# Tuning a minibinder against Bsr4717, one side chain at a time

The target was the Bsr4717 protein from Bacteroidales.

Target sequence: MTRDSKFINNESEHQYEFHVEGYVAKIEYLKSANGEIYLTHTGVPAELGGKGIGSQLVEKVLNDIEQQGLHVIPRCPFVSDYIQKHPEWERIVLKNS

Starting minibinder: SPYEDFDRAQLRRFIRSVFDDLEELLDKLRAGEDPARVLRDAARQIEDGAEAIAVLDPALGREFRAEAYRSFREKDRERLKRLRREVMGRV

Predicted structure:
Amino acid sequence: MTRDSKFINNESEHQYEFHVEGYVAKIEYLKSANGEIYLTHTGVPAELGGKGIGSQLVEKVLNDIEQQGLHVIPRCPFVSDYIQKHPEWERIVLKNS
Amino acid sequence: SPYEDFDRAQLRRFIRSVFDDLEELLDKLRAGEDPARVLRDAARQIEDGAEAIAVLDPALGREFRAEAYRSFREKDRERLKRLRREVMGRV
């Protein structure tokens, strides 16, 4: 079966989206004037639960932020938990002063 | 506060997302799902939300904090929904 999934950055709605099987998983964000990305809410439809879609979405989002040369501030539990389990991503997390 | 760098529209979007998270967490708590983790995550969201609201209205931030904690303590879904309407109507 072709993968009919699509990952996009919906800049007008300030959210990353992962369109899978007709459903949309998302991570909402705020972007500071300096380009820092606060990841604020993760929503995965119940119909996609238990399929690893949330983790795939976080990974795609972190890759995109890294490719842009930006830093991330995780402000929602899902992303924070992901980074705790995958501590290599600390390389793009904005450090506190 | 890290939220002082954002304008009202950005803060309003963030505050709305905090309520989305809190409603999901309260539903999990009411269903008995992993209460200790749910309460820890809720406290983090309540404190972040209160801080963001306080940039716009310090008294509303304090009210939000107290009422959100009460909603979780009492597992009161309707209180949380009323709080959401009140806060989102004032920010």

All structures and effects on binding described here were computed by a prediction model, and none was measured in a laboratory.

## Step 1: D20N

D20N, in the binder's first helix, ranked about level with the starting design. The aspartate had no lasting contact with the target, and the asparagine only grazed the target's H41. Removing this negative charge brought no evident benefit, so the starting sequence remained the working design.

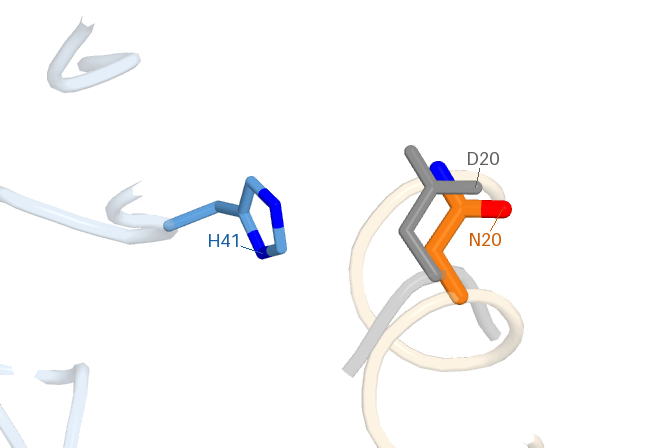
D20N beside the target's H41, with the old side chain in gray, the new one in orange and the target residue in blue. The close-ups each come from a single predicted structure, whose polar contacts are dashed; only those that persist from model to model count as bonds in the text.

## Step 2: D57N

The loop substitution D57N was predicted to leave binding essentially unchanged. Neither side chain engaged the target, so exchanging the acid for an amide had no direct interaction to alter.

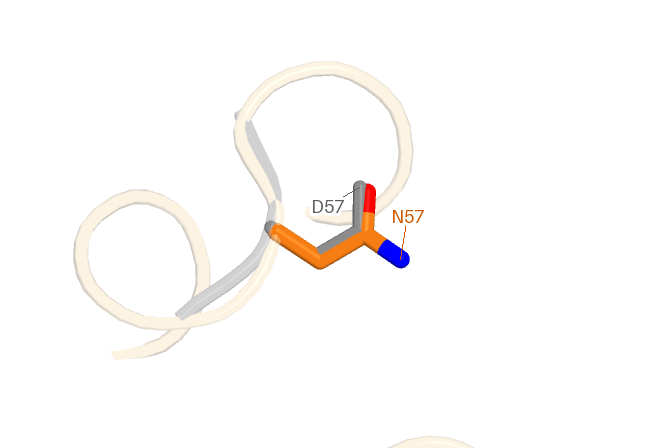
D57N, with the old binder laid onto the new pose and no target residue near enough to draw.

## Step 3: D41S

With D41S, in the second helix, the design was expected to be neither a stronger nor a weaker binder. The aspartate had brushed the target's P77, while the smaller serine made no consistent contact. That light touch appeared dispensable.

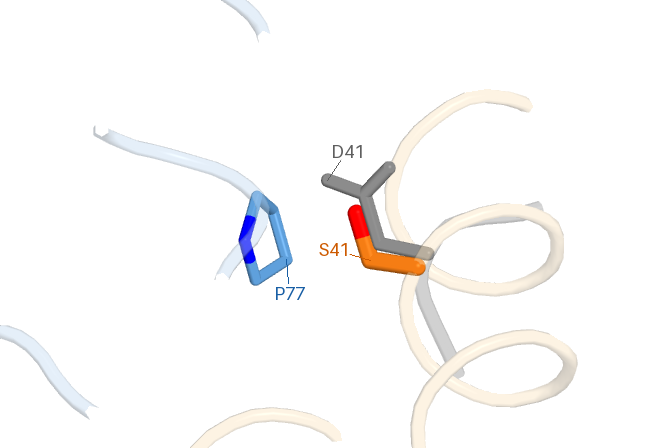
D41S next to the target's P77.

## Step 4: D20T

D20T ranked much the same as the working design. Threonine, like aspartate, found no regular partner on the target. An acid, an amide and a branched alcohol had now all fared alike at this first-helix position.

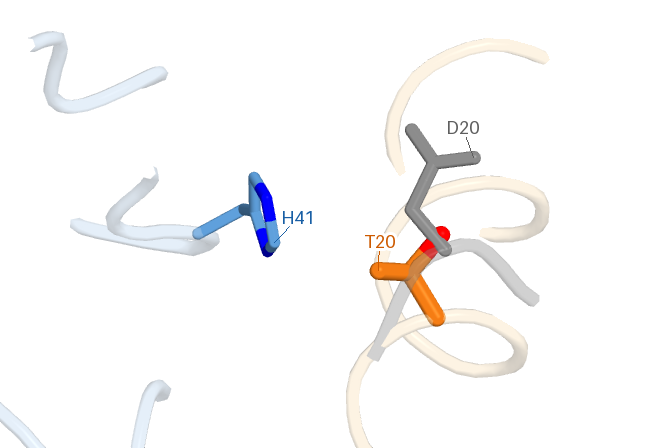
D20T shown with the target's H41.

## Step 5: D41E

For D41E, predicted binding held steady. Glutamate kept the charge and added reach, yet still only skimmed the target's P77. Elsewhere, the binder's Q10 gained packing and a hydrogen bond with the target's H14, and the binder's S17 gained a hydrogen bond to the target's E28. Extra contacts in a model did not guarantee a better rank, and the substitution was set aside.

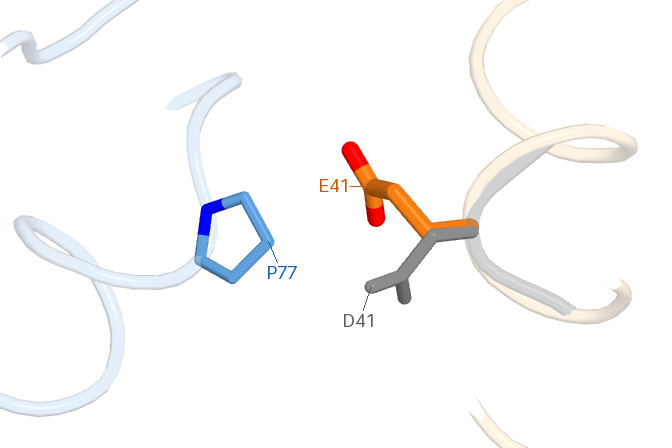
D41E near the target's P77, with the old binder superimposed on the new pose.

## Step 6: F6L

F6L, in the loop near the binder's N-terminus, was predicted to diminish binding. The phenylalanine had rested against the target's strand residues L30, K31, S32 and Y38. The leucine variant could not be placed reliably on the target, leaving its contacts unknown. Leucine is also hydrophobic, so the result suggested that this patch needed the size or flat face of the ring. F6 stayed.

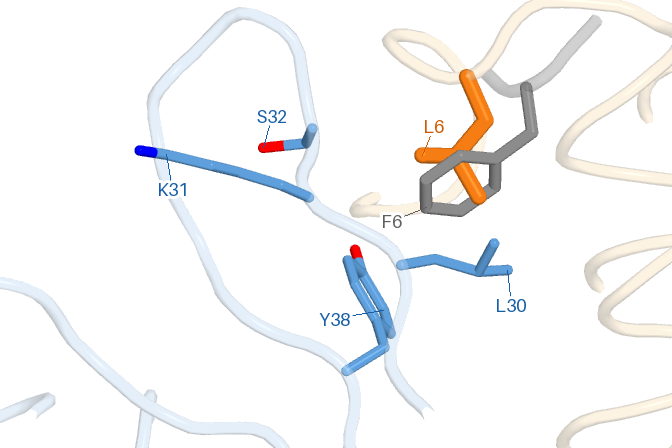
F6L with the target's L30, K31, S32 and Y38.

## Step 7: R37S

R37S made no appreciable difference to the ranking. In the working design, this second-helix arginine only just reached the target's D81, and serine lost that contact. Opposite charges can attract, but such a marginal encounter seemed to contribute little.

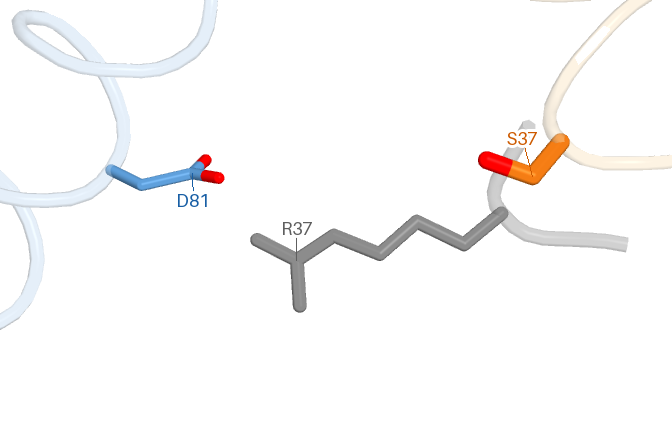
R37S alongside the target's D81.

## Step 8: E24S

Shortening a first-helix side chain with E24S was predicted neither to boost nor to diminish binding. The glutamate had no persistent target contact to lose, and the serine created none.

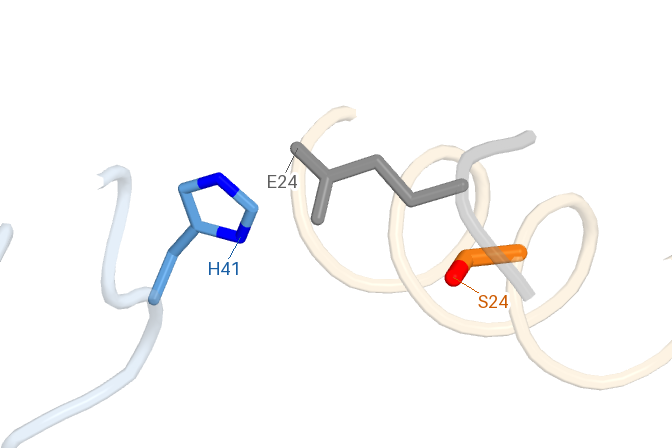
E24S shown with the target's H41.

## Step 9: V38A

The V38A variant was expected to bind about as well as the working design. Neither valine nor alanine at this second-helix position engaged the target, which probably explained why trimming the side chain mattered so little.

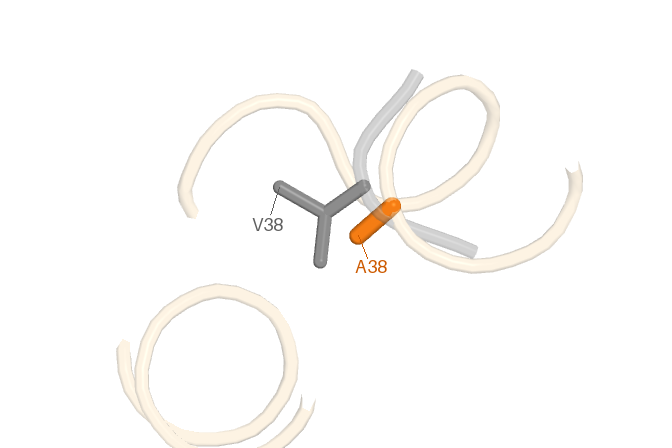
V38A, with no target residue close enough to appear.

## Step 10: R13K

R13K, in the first helix, ranked on a par with the working design. Arginine had lain against the target's H14, whereas lysine formed a hydrogen bond to the backbone of the target's E13. The binder's R16 also gained a salt bridge to the target's E28. One long, positive side chain could apparently stand in for the other, but without an advantage R13 was retained.

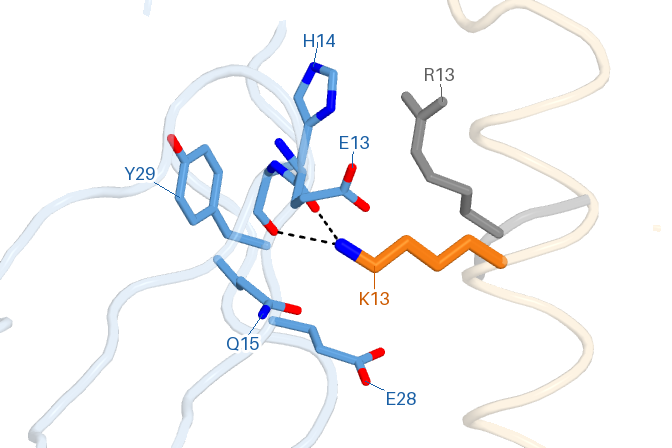
R13K among the target's E13, H14, Q15, E28 and Y29.

## Step 11: F6Q

F6Q was expected to make a weaker binder. The variant had no dependable modelled position, so no new contacts could be assigned. Glutamine's flexible, polar side chain was probably a poor replacement for the nonpolar ring that had covered the target's L30, K31, S32 and Y38. It was not kept.

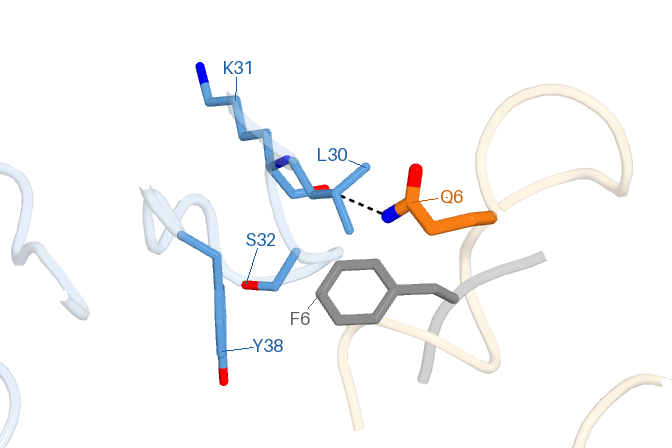
F6Q at the patch formed by the target's L30, K31, S32 and Y38.

## Step 12: Q10E

Q10E, in the first helix, was predicted to boost binding and became part of the working design. Glutamine had leaned on the target's L30 and hydrogen bonded to the backbone of its K31. Glutamate, similar in shape but negatively charged, preserved the packing and lost the hydrogen bond.

The binder's R16 also formed a salt bridge with the target's E28, although that pairing had appeared with R13K to no benefit. Attraction to the target's positive K31 might have helped, but the contacts did not clearly explain the gain.

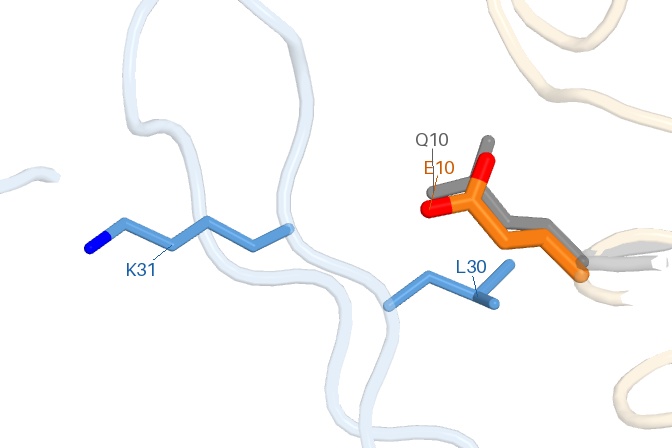
Q10E beside the target's L30 and K31.

## Step 13: F6S

F6S, made on the design now carrying E10, ranked far worse. Serine is small and polar, and offers almost none of the surface that phenylalanine had laid across the target's L30, K31, S32 and Y38. Lost packing was the likely cause, though the variant's placement was too uncertain to show what serine did.

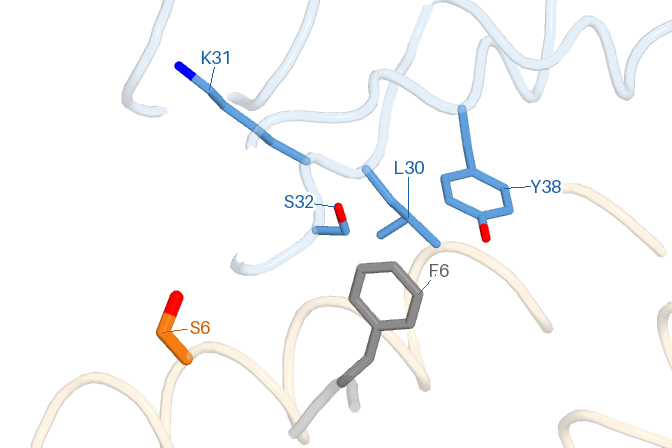
F6S with the target's L30, K31, S32 and Y38, the variant laid onto the earlier design's pose.

## Step 14: R44F

R44F, in the second helix, left predicted binding about where it was. The arginine had made only glancing contact with the target's R75 and S80, while phenylalanine settled against its R75, C76 and P77. The binder's R40 gained a salt bridge to the target's D81, and the binder's R16 lost its bridge to the target's E28. These changes may have offset one another, and the working design kept R44.

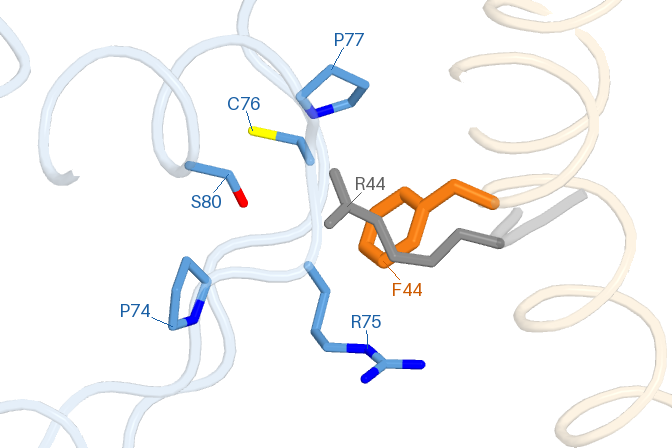
R44F facing the target's P74, R75, C76, P77 and S80.

## Step 15: F6Q

F6Q, this time in the presence of E10, was predicted to diminish binding sharply. The ring's packing against the target's L30, K31, S32 and Y38 was removed, and again no trustworthy arrangement of the complex emerged. Whatever E10 contributed, it did not appear to make up for losing F6.

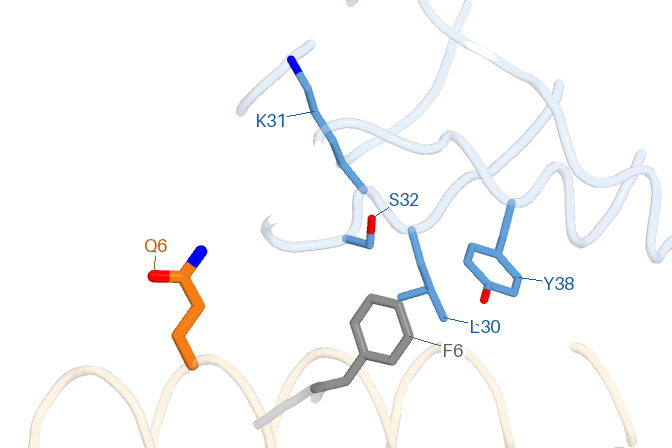
F6Q superimposed on the earlier design's pose, with the target's L30, K31, S32 and Y38.

## Step 16: R13H

R13H ranked worse than the working design and was dropped. Arginine's packing against the target's H14 gave way to faint contacts with the target's E13, H14 and E28. Histidine is shorter than arginine or lysine and mostly uncharged at neutral pH. Since lysine had been tolerated, the loss plausibly reflected reduced reach, reduced charge or both.

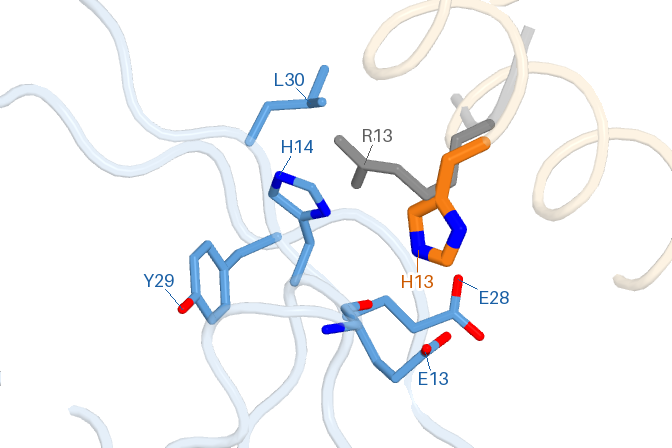
R13H near the target's E13, H14, E28, Y29 and L30.

## Step 17: R37K

With R37K, the design was expected to be a much stronger binder, and the substitution joined Q10E in the working design. By this stage the binder's R37 formed a salt bridge with the target's D81, and lysine maintained it. The other change brought the binder's D41 close to that same D81, a meeting of like charges that would ordinarily be unfavorable.

The contacts therefore did not account for so large a gain. Lysine's compact charged tip may have suited the site, but charge alone was an unlikely explanation, because arginine is positive too and had earlier ranked level with serine.

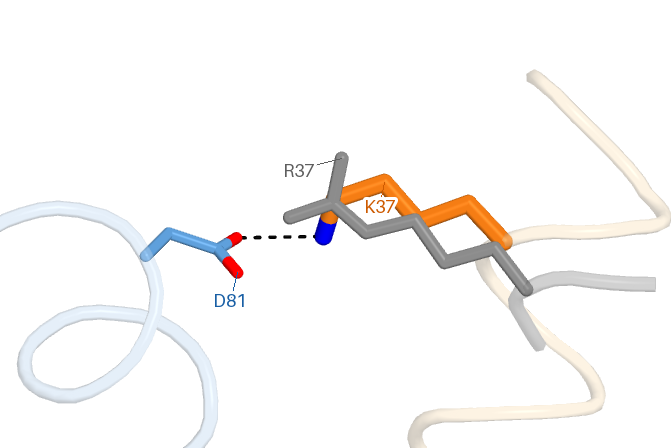
R37K opposite the target's D81.

## Step 18: R13F

R13F ranked much worse and was not carried forward. The phenylalanine sat against the target's E28, whereas arginine had rested on the target's H14. Elsewhere, the binder's P2 and D48 gained packing with the target's Y38 and R75, respectively, and the binder's D20 was no longer close to the like charge of the target's E28.

Those seemingly helpful changes did not rescue the variant. Taken with the lysine and histidine results, this suggested that a site near the target's acidic E13 and E28 preferred a flexible, positive side chain to a ring.

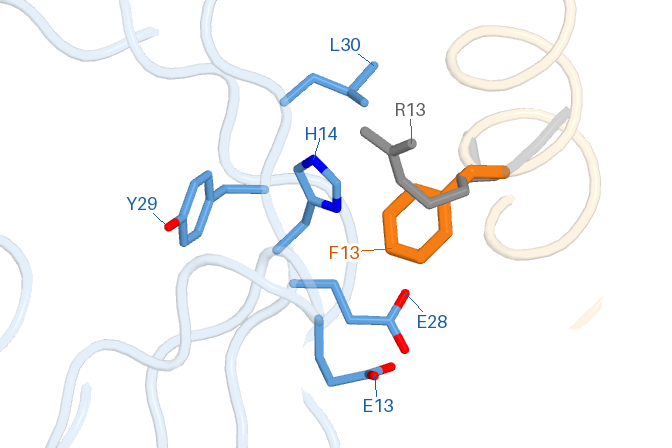
R13F among the target's E13, H14, E28, Y29 and L30.

## Step 19: D21N

D21N, in the first helix, was predicted to boost binding greatly and entered the working design. Aspartate had hydrogen bonded to the target's H41. Asparagine instead bonded to the backbone of the target's T40 and nestled against its P77. Unlike a charged aspartate, asparagine can donate a hydrogen bond, and it is less costly to shield from water, which may have let the helix sit more snugly.

Its neighbors gained contacts as well. The binder's S17 and E24 formed hydrogen bonds with the target's T40 and H41, respectively, and the binder's L25 met the target's P77. The salt bridge from the binder's R16 to the target's E28 disappeared, another sign that it was not essential.

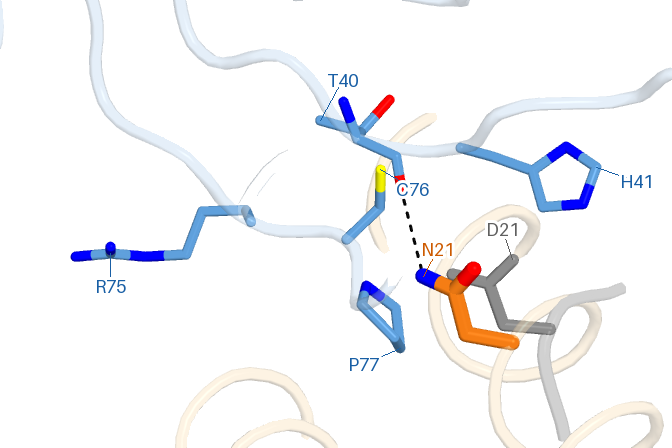
D21N with the target's T40, H41, R75, C76 and P77.

## The resulting design

The best design overall was Q10E + R37K + D21N. It ranked far better than the start, and its interface was predicted with confidence.

Final sequence: SPYEDFDRAELRRFIRSVFDNLEELLDKLRAGEDPAKVLRDAARQIEDGAEAIAVLDPALGREFRAEAYRSFREKDRERLKRLRREVMGRV

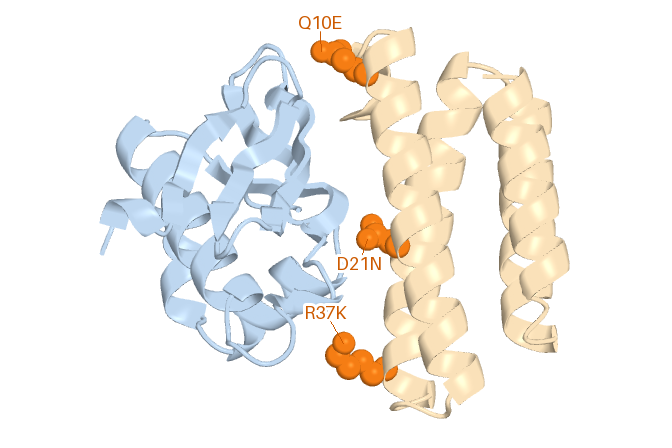
The whole final complex, with the target in pale blue, the binder in pale orange and the side chains changed by Q10E + R37K + D21N as orange spheres.

## What this target wanted from a binder

The predictions favored phenylalanine at binder position 6, lying against the target's L30, S32 and Y38, and a long, positive side chain at position 13, near the target's E13 and H14. They also preferred glutamate at position 10 against the target's L30, and lysine at position 37 paired with the target's D81, although the reasons for these two preferences remained unclear.

At binder position 21, they favored a neutral amide over an acid, with asparagine reaching the target's T40 backbone and P77. The binder's F14, S17, E24 and L25 extended that contact face along the first helix, while its Y3, Q45 and D48 made polar contacts with the target's R75. Of these supporting residues only E24 was varied, before it had a steady partner, so their individual importance was unresolved.

Binder positions 20, 24, 38, 41, 44 and 57 tolerated the substitutions tried without rewarding them. The changes to avoid, according to the predictions, were a smaller or polar side chain in place of the binder's F6, and a histidine or phenylalanine ring in place of its R13.